# Mutating an antibody Fv against a MoaD/ThiS family protein

A helical glutamate, cradled by the antibody's heavy chain, stood out at this site on a MoaD/ThiS family protein from Paraflavitalea. Every structure here was predicted by computer, and every outcome was calculated from the modelled interface rather than measured.

Target sequence: MALTIRLFGQFAEMAGSHSLQVDQVADTDALRRRLETMFPVLQSIPYLVAVDKDIATGNTILQPTSVIALLPPYSGG

Starting Fv: VH: QVQLVQSGAEVKKPGASVKVSCKASGYTFTTYNIHWVRQAPGQGLEWMGYIFPKYGMIKYNEKFRGKATMTSDTSASTAYMELSSLRSDDTAVYYCARLGFDKDEGDYWGQGTTVTVSS VL: DIVMTQSPSTLSASVGDRVTITCKASQDIYVPLAWYQQKPGKAPKLLISDGDILQSGVPSRFSGSGSGTEFTLTISSLQPDDFATYFCQQYDLVPLTFGQGTKLEIK

In silico complex, binder last:
Amino acid sequence: MALTIRLFGQFAEMAGSHSLQVDQVADTDALRRRLETMFPVLQSIPYLVAVDKDIATGNTILQPTSVIALLPPYSGG
Amino acid sequence: QVQLVQSGAEVKKPGASVKVSCKASGYTFTTYNIHWVRQAPGQGLEWMGYIFPKYGMIKYNEKFRGKATMTSDTSASTAYMELSSLRSDDTAVYYCARLGFDKDEGDYWGQGTTVTVSS
Amino acid sequence: DIVMTQSPSTLSASVGDRVTITCKASQDIYVPLAWYQQKPGKAPKLLISDGDILQSGVPSRFSGSGSGTEFTLTISSLQPDDFATYFCQQYDLVPLTFGQGTKLEIK
């Protein structure tokens, strides 16, 4: 089962597409590690993960049906 | 003005290689992908992959992995695509393009480079 | 890979006609769909992005609609300059894929 991640701003350019598919992972900590392995540049640029339209401020459990987005940070960076 | 200018047409024999260049101007070269798209005679368009010069990132369409090698020279604002072990079915027009995913910025395409592979 | 299927493959029409070209995706792509025009010997020209956003400098007789798996390009009153080949292209997922093209010819 794959998670679909919607990409916004510079992250669509990074991936060459508007979305990205990754294999199911248990939570947003695991997702961040997977993404940073796929795109090492994410270790050096700030990004936010949204799950079901809410910014994930801590480790968040992911369901196969979770709606996930990768967003640029707001004015703080 | 954003412009992509490609190297001229090439005629090659099977087994040879070719390196197509794509010189960019009118924008900050490193901040946008350069995509490569081929069009065989009388055929549709086929995405080959992209290079993102800022981070040296490359993504190939798996169909062309091992056939195509994409590189860039940031000091020359130029992207390159090398095709190896040419066969007659590699005969096509090869385009470089800046395909904006923020389409407010538009698309920019090179004029195309015809590569003909014949014995 | 997302397969993009255009119909028809060839369309014959007269100046002044309204024409519609359809593009069907093999899975939901939601919105990121482009339409290109290509004339012989030329690079493709972007007409429509995100299914329905007309690009700067493109005549208003061109319009796009659809979402999910089915998209259409419409030319409301065909002009001589519009005889060309048209491609749809999805940019939702890598690999990016194009439809096989629709050749629009003079009847």

Numbering runs sequentially along each chain, not by an antibody scheme. Binder residues are labelled heavy-chain or light-chain, and all others are the target's. Each candidate was made from the parent, meaning the best design so far.

## Heavy-chain N33L and light-chain V94L

Heavy-chain Asn33 lay against Glu13 and hydrogen-bonded to it, while light-chain Val94 grazed Ala15, Gly16 and Ser17. Compared with the parent, these mutations produced far looser predicted binding. No reliable pose emerged, so neither could be singled out.

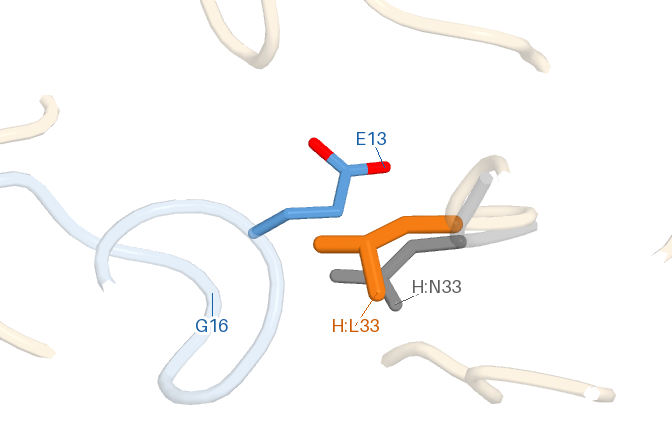
Heavy-chain N33L overlaid on the parent's pose, with the old side chain gray, the new one orange, and target Glu13 and Gly16 blue. These views use one predicted model apiece and draw its polar contacts as dashes; the description keeps to bonds found in a majority of the models.

## Heavy-chain Y50W

Heavy-chain Tyr50 hydrogen-bonded to the backbone of Met14 and Ala15 and rested on Ala15 and Gly16. With tryptophan there, the candidate was predicted to be a far looser binder. Its placement was uncertain, but the larger ring probably could not reproduce the hydroxyl's bonds.

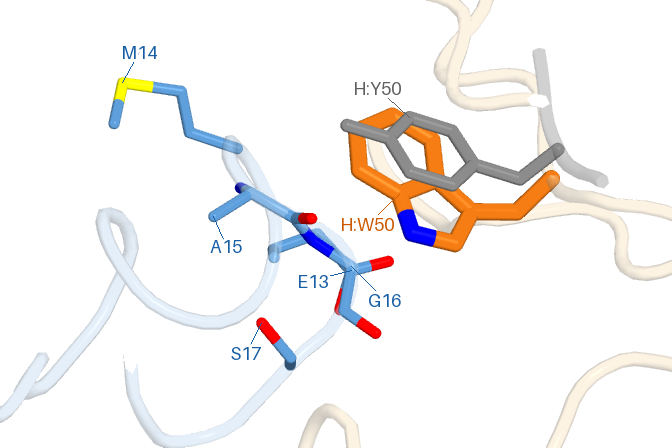
Heavy-chain Y50W overlaid on the parent's pose beside Glu13 through Ser17.

## Heavy-chain Y50I and light-chain L96Q

This pair replaced the same backbone-binding tyrosine along with light-chain Leu96, which brushed Gly16 and Ser17. The candidate ended up binding far worse in the prediction. It had no dependable pose; losing the hydroxyl was one plausible cause, though the glutamine may have contributed.

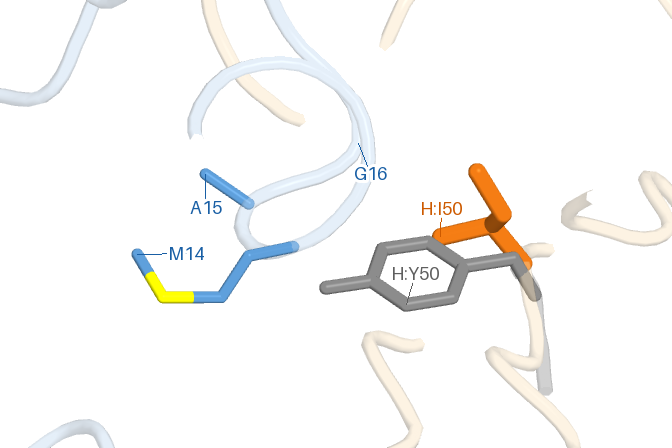
Heavy-chain Y50I overlaid on the parent's pose near Met14, Ala15 and Gly16.

## Light-chain P32Y

Light-chain Pro32 sat against His18. Relative to the parent, P32Y made the predicted interaction neither stronger nor weaker. Tyrosine also leaned on His18, apparently trading one contact for a comparable one, and the starting design remained the parent.

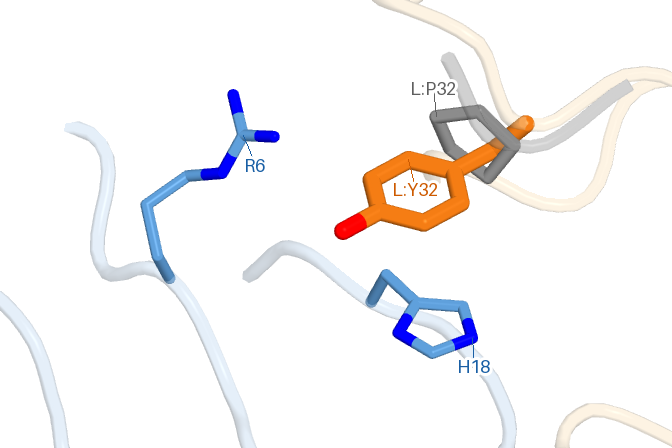
Light-chain P32Y with Arg6 and His18.

## Heavy-chain N33Y and light-chain L93Y

Heavy-chain Asn33 held Glu13, and light-chain Leu93 lay along Ser19, Leu20 and Gln21. The two tyrosines produced far looser computed binding than the parent's. No convincing complex formed in the model, and either ring might have crowded the interface.

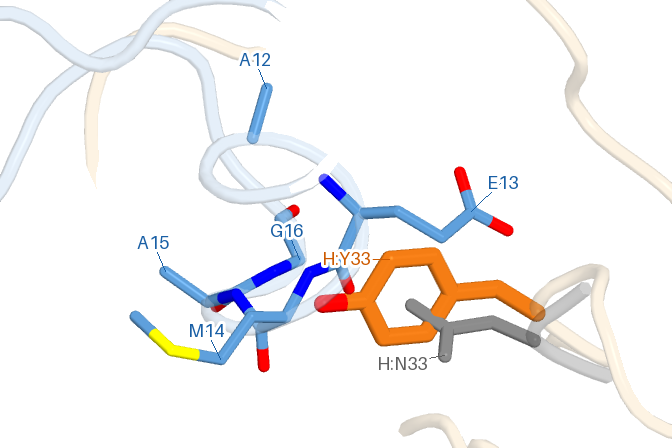
Heavy-chain N33Y overlaid on the parent's pose beside Ala12 through Gly16.

## Heavy-chain N33Y and Y50N

Between them, the original residues hydrogen-bonded to the target backbone from Glu13 to Ala15. The resulting candidate was a far looser binder by prediction. Its pose was unresolved, perhaps because neighbouring holds on that backbone were disturbed together.

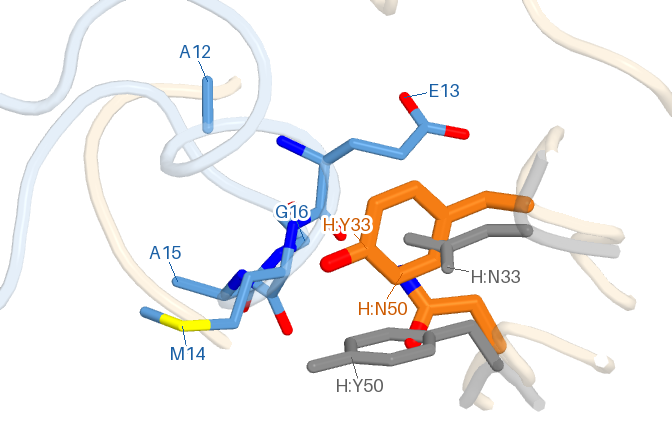
Heavy-chain N33Y and Y50N overlaid on the parent's pose beside Ala12 through Gly16.

## Heavy-chain H35Y and Y55A

Heavy-chain His35 only just reached Gly16, while heavy-chain Tyr55 covered Val41. With this pair, the Fv ended up binding far worse in the model. There was no trustworthy pose to distinguish added bulk near Gly16 from lost hydrophobic contact at Val41.

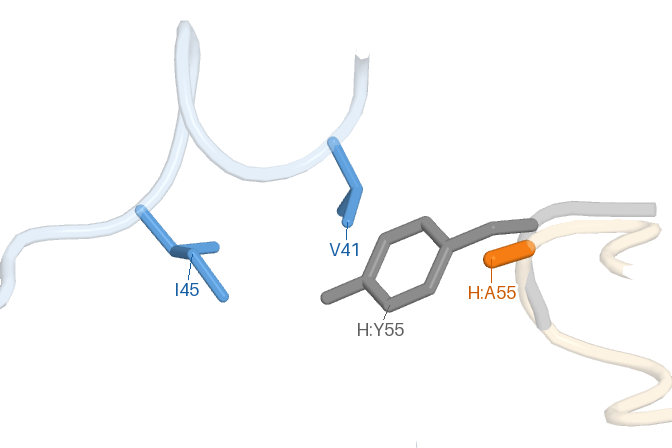
Heavy-chain Y55A overlaid on the parent's pose near Val41 and Ile45.

## Heavy-chain Y55W and light-chain D92L

Heavy-chain Tyr55 touched Val41; light-chain Asp92 formed a salt bridge with Arg6 and hydrogen bonds with Ser19. Relative to the parent, the mutations made the predicted interaction far weaker. The docking was uncertain. Leucine cannot supply aspartate's polar side-chain contacts, but tryptophan's size could also have mattered.

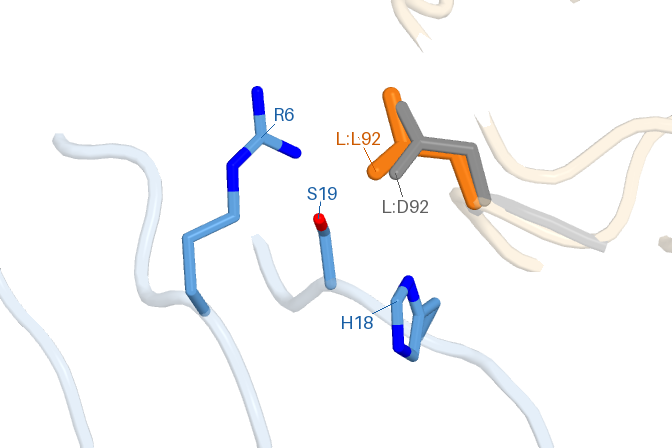
Light-chain D92L overlaid on the parent's pose near Arg6, His18 and Ser19.

## Heavy-chain N33R and F101N

Heavy-chain Asn33 bonded to Glu13, and heavy-chain Phe101 in CDR-H3 rested on Gly16. Replacing both produced looser predicted binding. With no reliable pose, nothing showed that arginine paired with Glu13, and its length or the missing aromatic ring may have been costly.

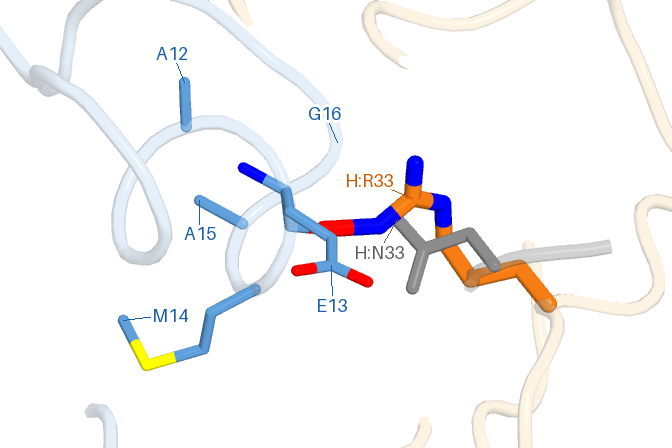
Heavy-chain N33R with Ala12 through Gly16.

## Heavy-chain N33V and M57W

Here the asparagine facing Glu13 changed together with heavy-chain Met57, which nestled against Met14 and Phe39. The candidate was computed to be a far looser binder than the parent. It could not be placed with confidence. Valine lacks a polar side chain and tryptophan is less adaptable than methionine, so either could have hurt.

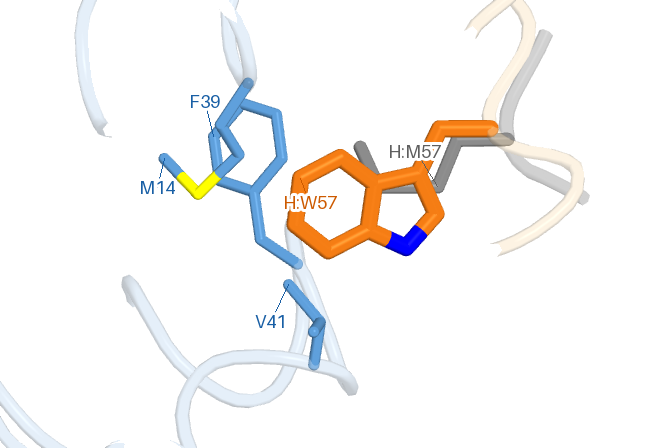
Heavy-chain M57W overlaid on the parent's pose near Met14, Phe39 and Val41.

## Heavy-chain Y50L

This mutation removed only the tyrosine bonded to the Met14 and Ala15 backbone. The Fv ended up with worse predicted binding. Although its pose was unsettled, the result, taken with Y50W, suggested that hydrophobicity could not substitute for a well-placed hydroxyl.

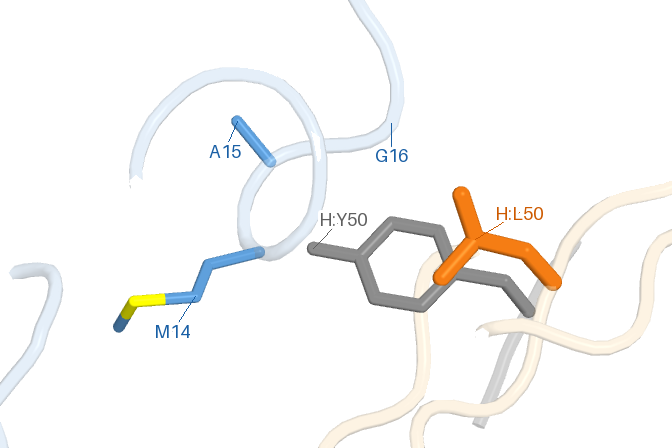
Heavy-chain Y50L with Met14, Ala15 and Gly16.

## Heavy-chain N33S and light-chain V94L

In the parent, still the starting design, heavy-chain Asn33 bonded to Glu13 and light-chain Val94 skimmed Ala15 through Ser17. These mutations made the predicted interaction far stronger, and both were carried forward.

Heavy-chain Ser33 kept its backbone hydrogen bond to Glu13, and its hydroxyl bonded to the glutamate's side chain, where asparagine had reached the backbone. Light-chain Leu94 settled against Ser17. Heavy-chain Tyr32, His35 and Tyr50 gained packing with Glu13, Gly16 and Met14 respectively, while heavy-chain Met57 lost Met14.

A smaller polar residue probably let the helix seat more closely. V94L had also accompanied N33L, so serine was clearly favored over leucine, but the share of the gain due to V94L stayed unknown.

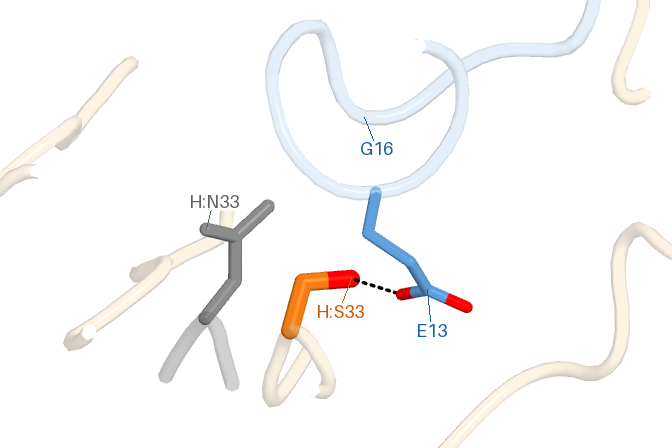
Heavy-chain N33S with Glu13 and Gly16.

## Light-chain D92V

In the new parent, light-chain Asp92 paired with Arg6, made backbone hydrogen bonds with His18 and Ser19, and also bonded to Ser19 through its side chain. Valine produced far looser predicted binding. No firm pose resulted, but this lone mutation, consistent with the D92L candidate, suggested that a hydrophobic side chain did not suit this polar patch.

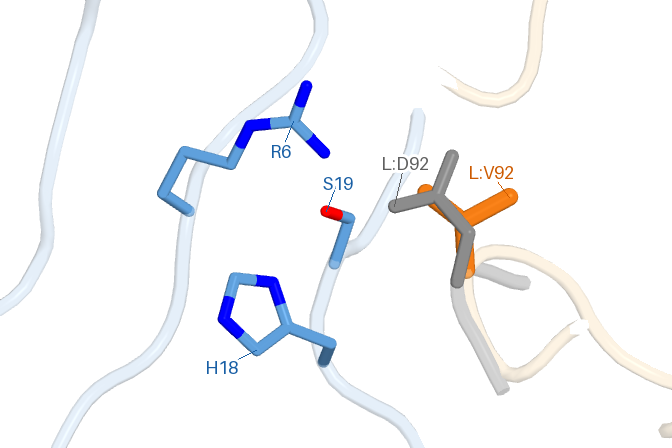
Light-chain D92V overlaid on the parent's pose near Arg6, His18 and Ser19.

## Light-chain Y91L

Light-chain Tyr91 in CDR-L3 met His18 through a backbone-to-backbone hydrogen bond. The leucine candidate was predicted to be a tighter binder and became the parent.

The backbone bond survived. Heavy-chain Phe101 and light-chain Val31 gained contact with His18, light-chain Pro32 lost it, and heavy-chain Met57 regained Met14. Leucine added no contact itself, so it may have helped by giving its neighbours room to rearrange.

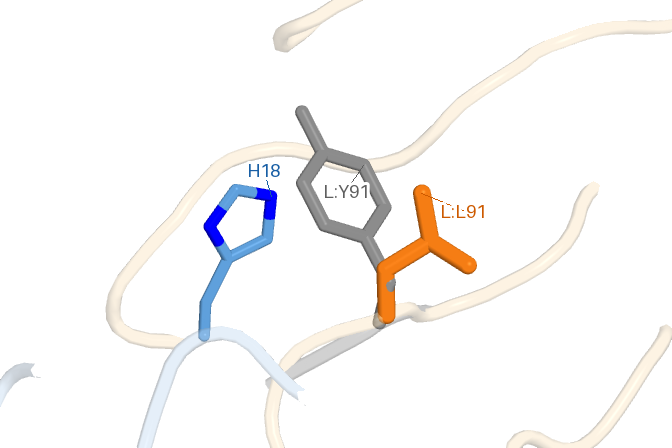
Light-chain Y91L with His18.

## Heavy-chain G100T and light-chain P32Y

Neither heavy-chain Gly100 nor light-chain Pro32 touched the target consistently in this parent. With both mutations, the Fv ended up binding better in the prediction, and both were kept.

Light-chain Tyr32 lay against His18, which heavy-chain Thr100 just brushed. P32Y alone had been neutral earlier, so the gain could have reflected the threonine, tyrosine's changed surroundings, or both.

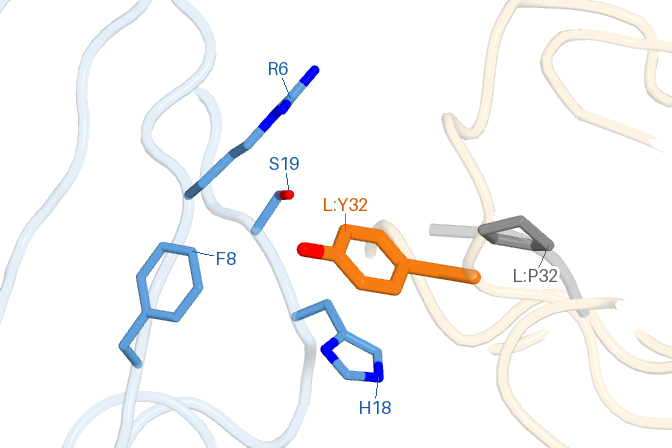
Light-chain P32Y with Arg6, Phe8, His18 and Ser19.

## The Fv with heavy-chain N33S and G100T and light-chain P32Y, Y91L and V94L

This was the best design overall, with a confidently modelled interface and far better predicted binding than the start.

Final Fv: VH: QVQLVQSGAEVKKPGASVKVSCKASGYTFTTYSIHWVRQAPGQGLEWMGYIFPKYGMIKYNEKFRGKATMTSDTSASTAYMELSSLRSDDTAVYYCARLTFDKDEGDYWGQGTTVTVSS VL: DIVMTQSPSTLSASVGDRVTITCKASQDIYVYLAWYQQKPGKAPKLLISDGDILQSGVPSRFSGSGSGTEFTLTISSLQPDDFATYFCQQLDLLPLTFGQGTKLEIK

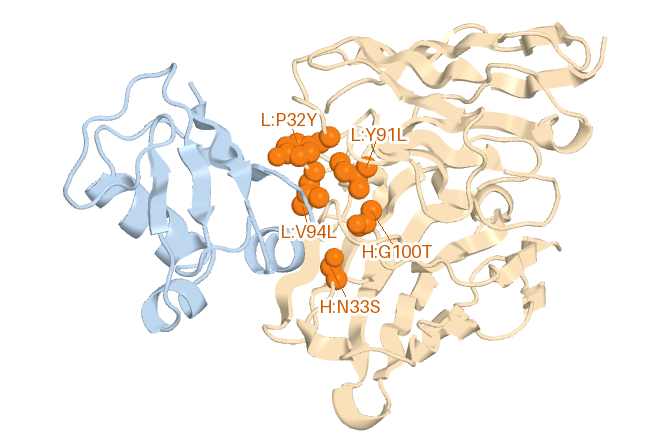
The whole final complex, with the target pale blue, the binder pale orange, and side chains that differ from the start as orange spheres.

## What this target wants from a binder

Along Glu13 to Gly16, the predictions favored a small hydrogen-bonding serine at heavy-chain 33 and a tyrosine at heavy-chain 50 to reach the target backbone. Heavy-chain Phe52, Tyr55 and Met57 together covered Met14, Phe39 and Val41, and heavy-chain Phe101 spanned Ala12 and Gly16 to His18, though none of these was tested alone.

Along Ser17 to Gln21, they favored backbone pairing through light-chain 91 and 92, with leucine at the first and aspartate at the second. The aspartate's salt bridge to Arg6 was absent from the final model, so its bond to Ser19 may matter as much as its charge. Light-chain Leu93, Leu94 and Tyr32 supplied the surrounding packing.

The predictions argued against replacing heavy-chain Tyr50 or making light-chain 92 hydrophobic. Bulky or hydrophobic residues at heavy-chain 33 also fared poorly, although each came with a second mutation.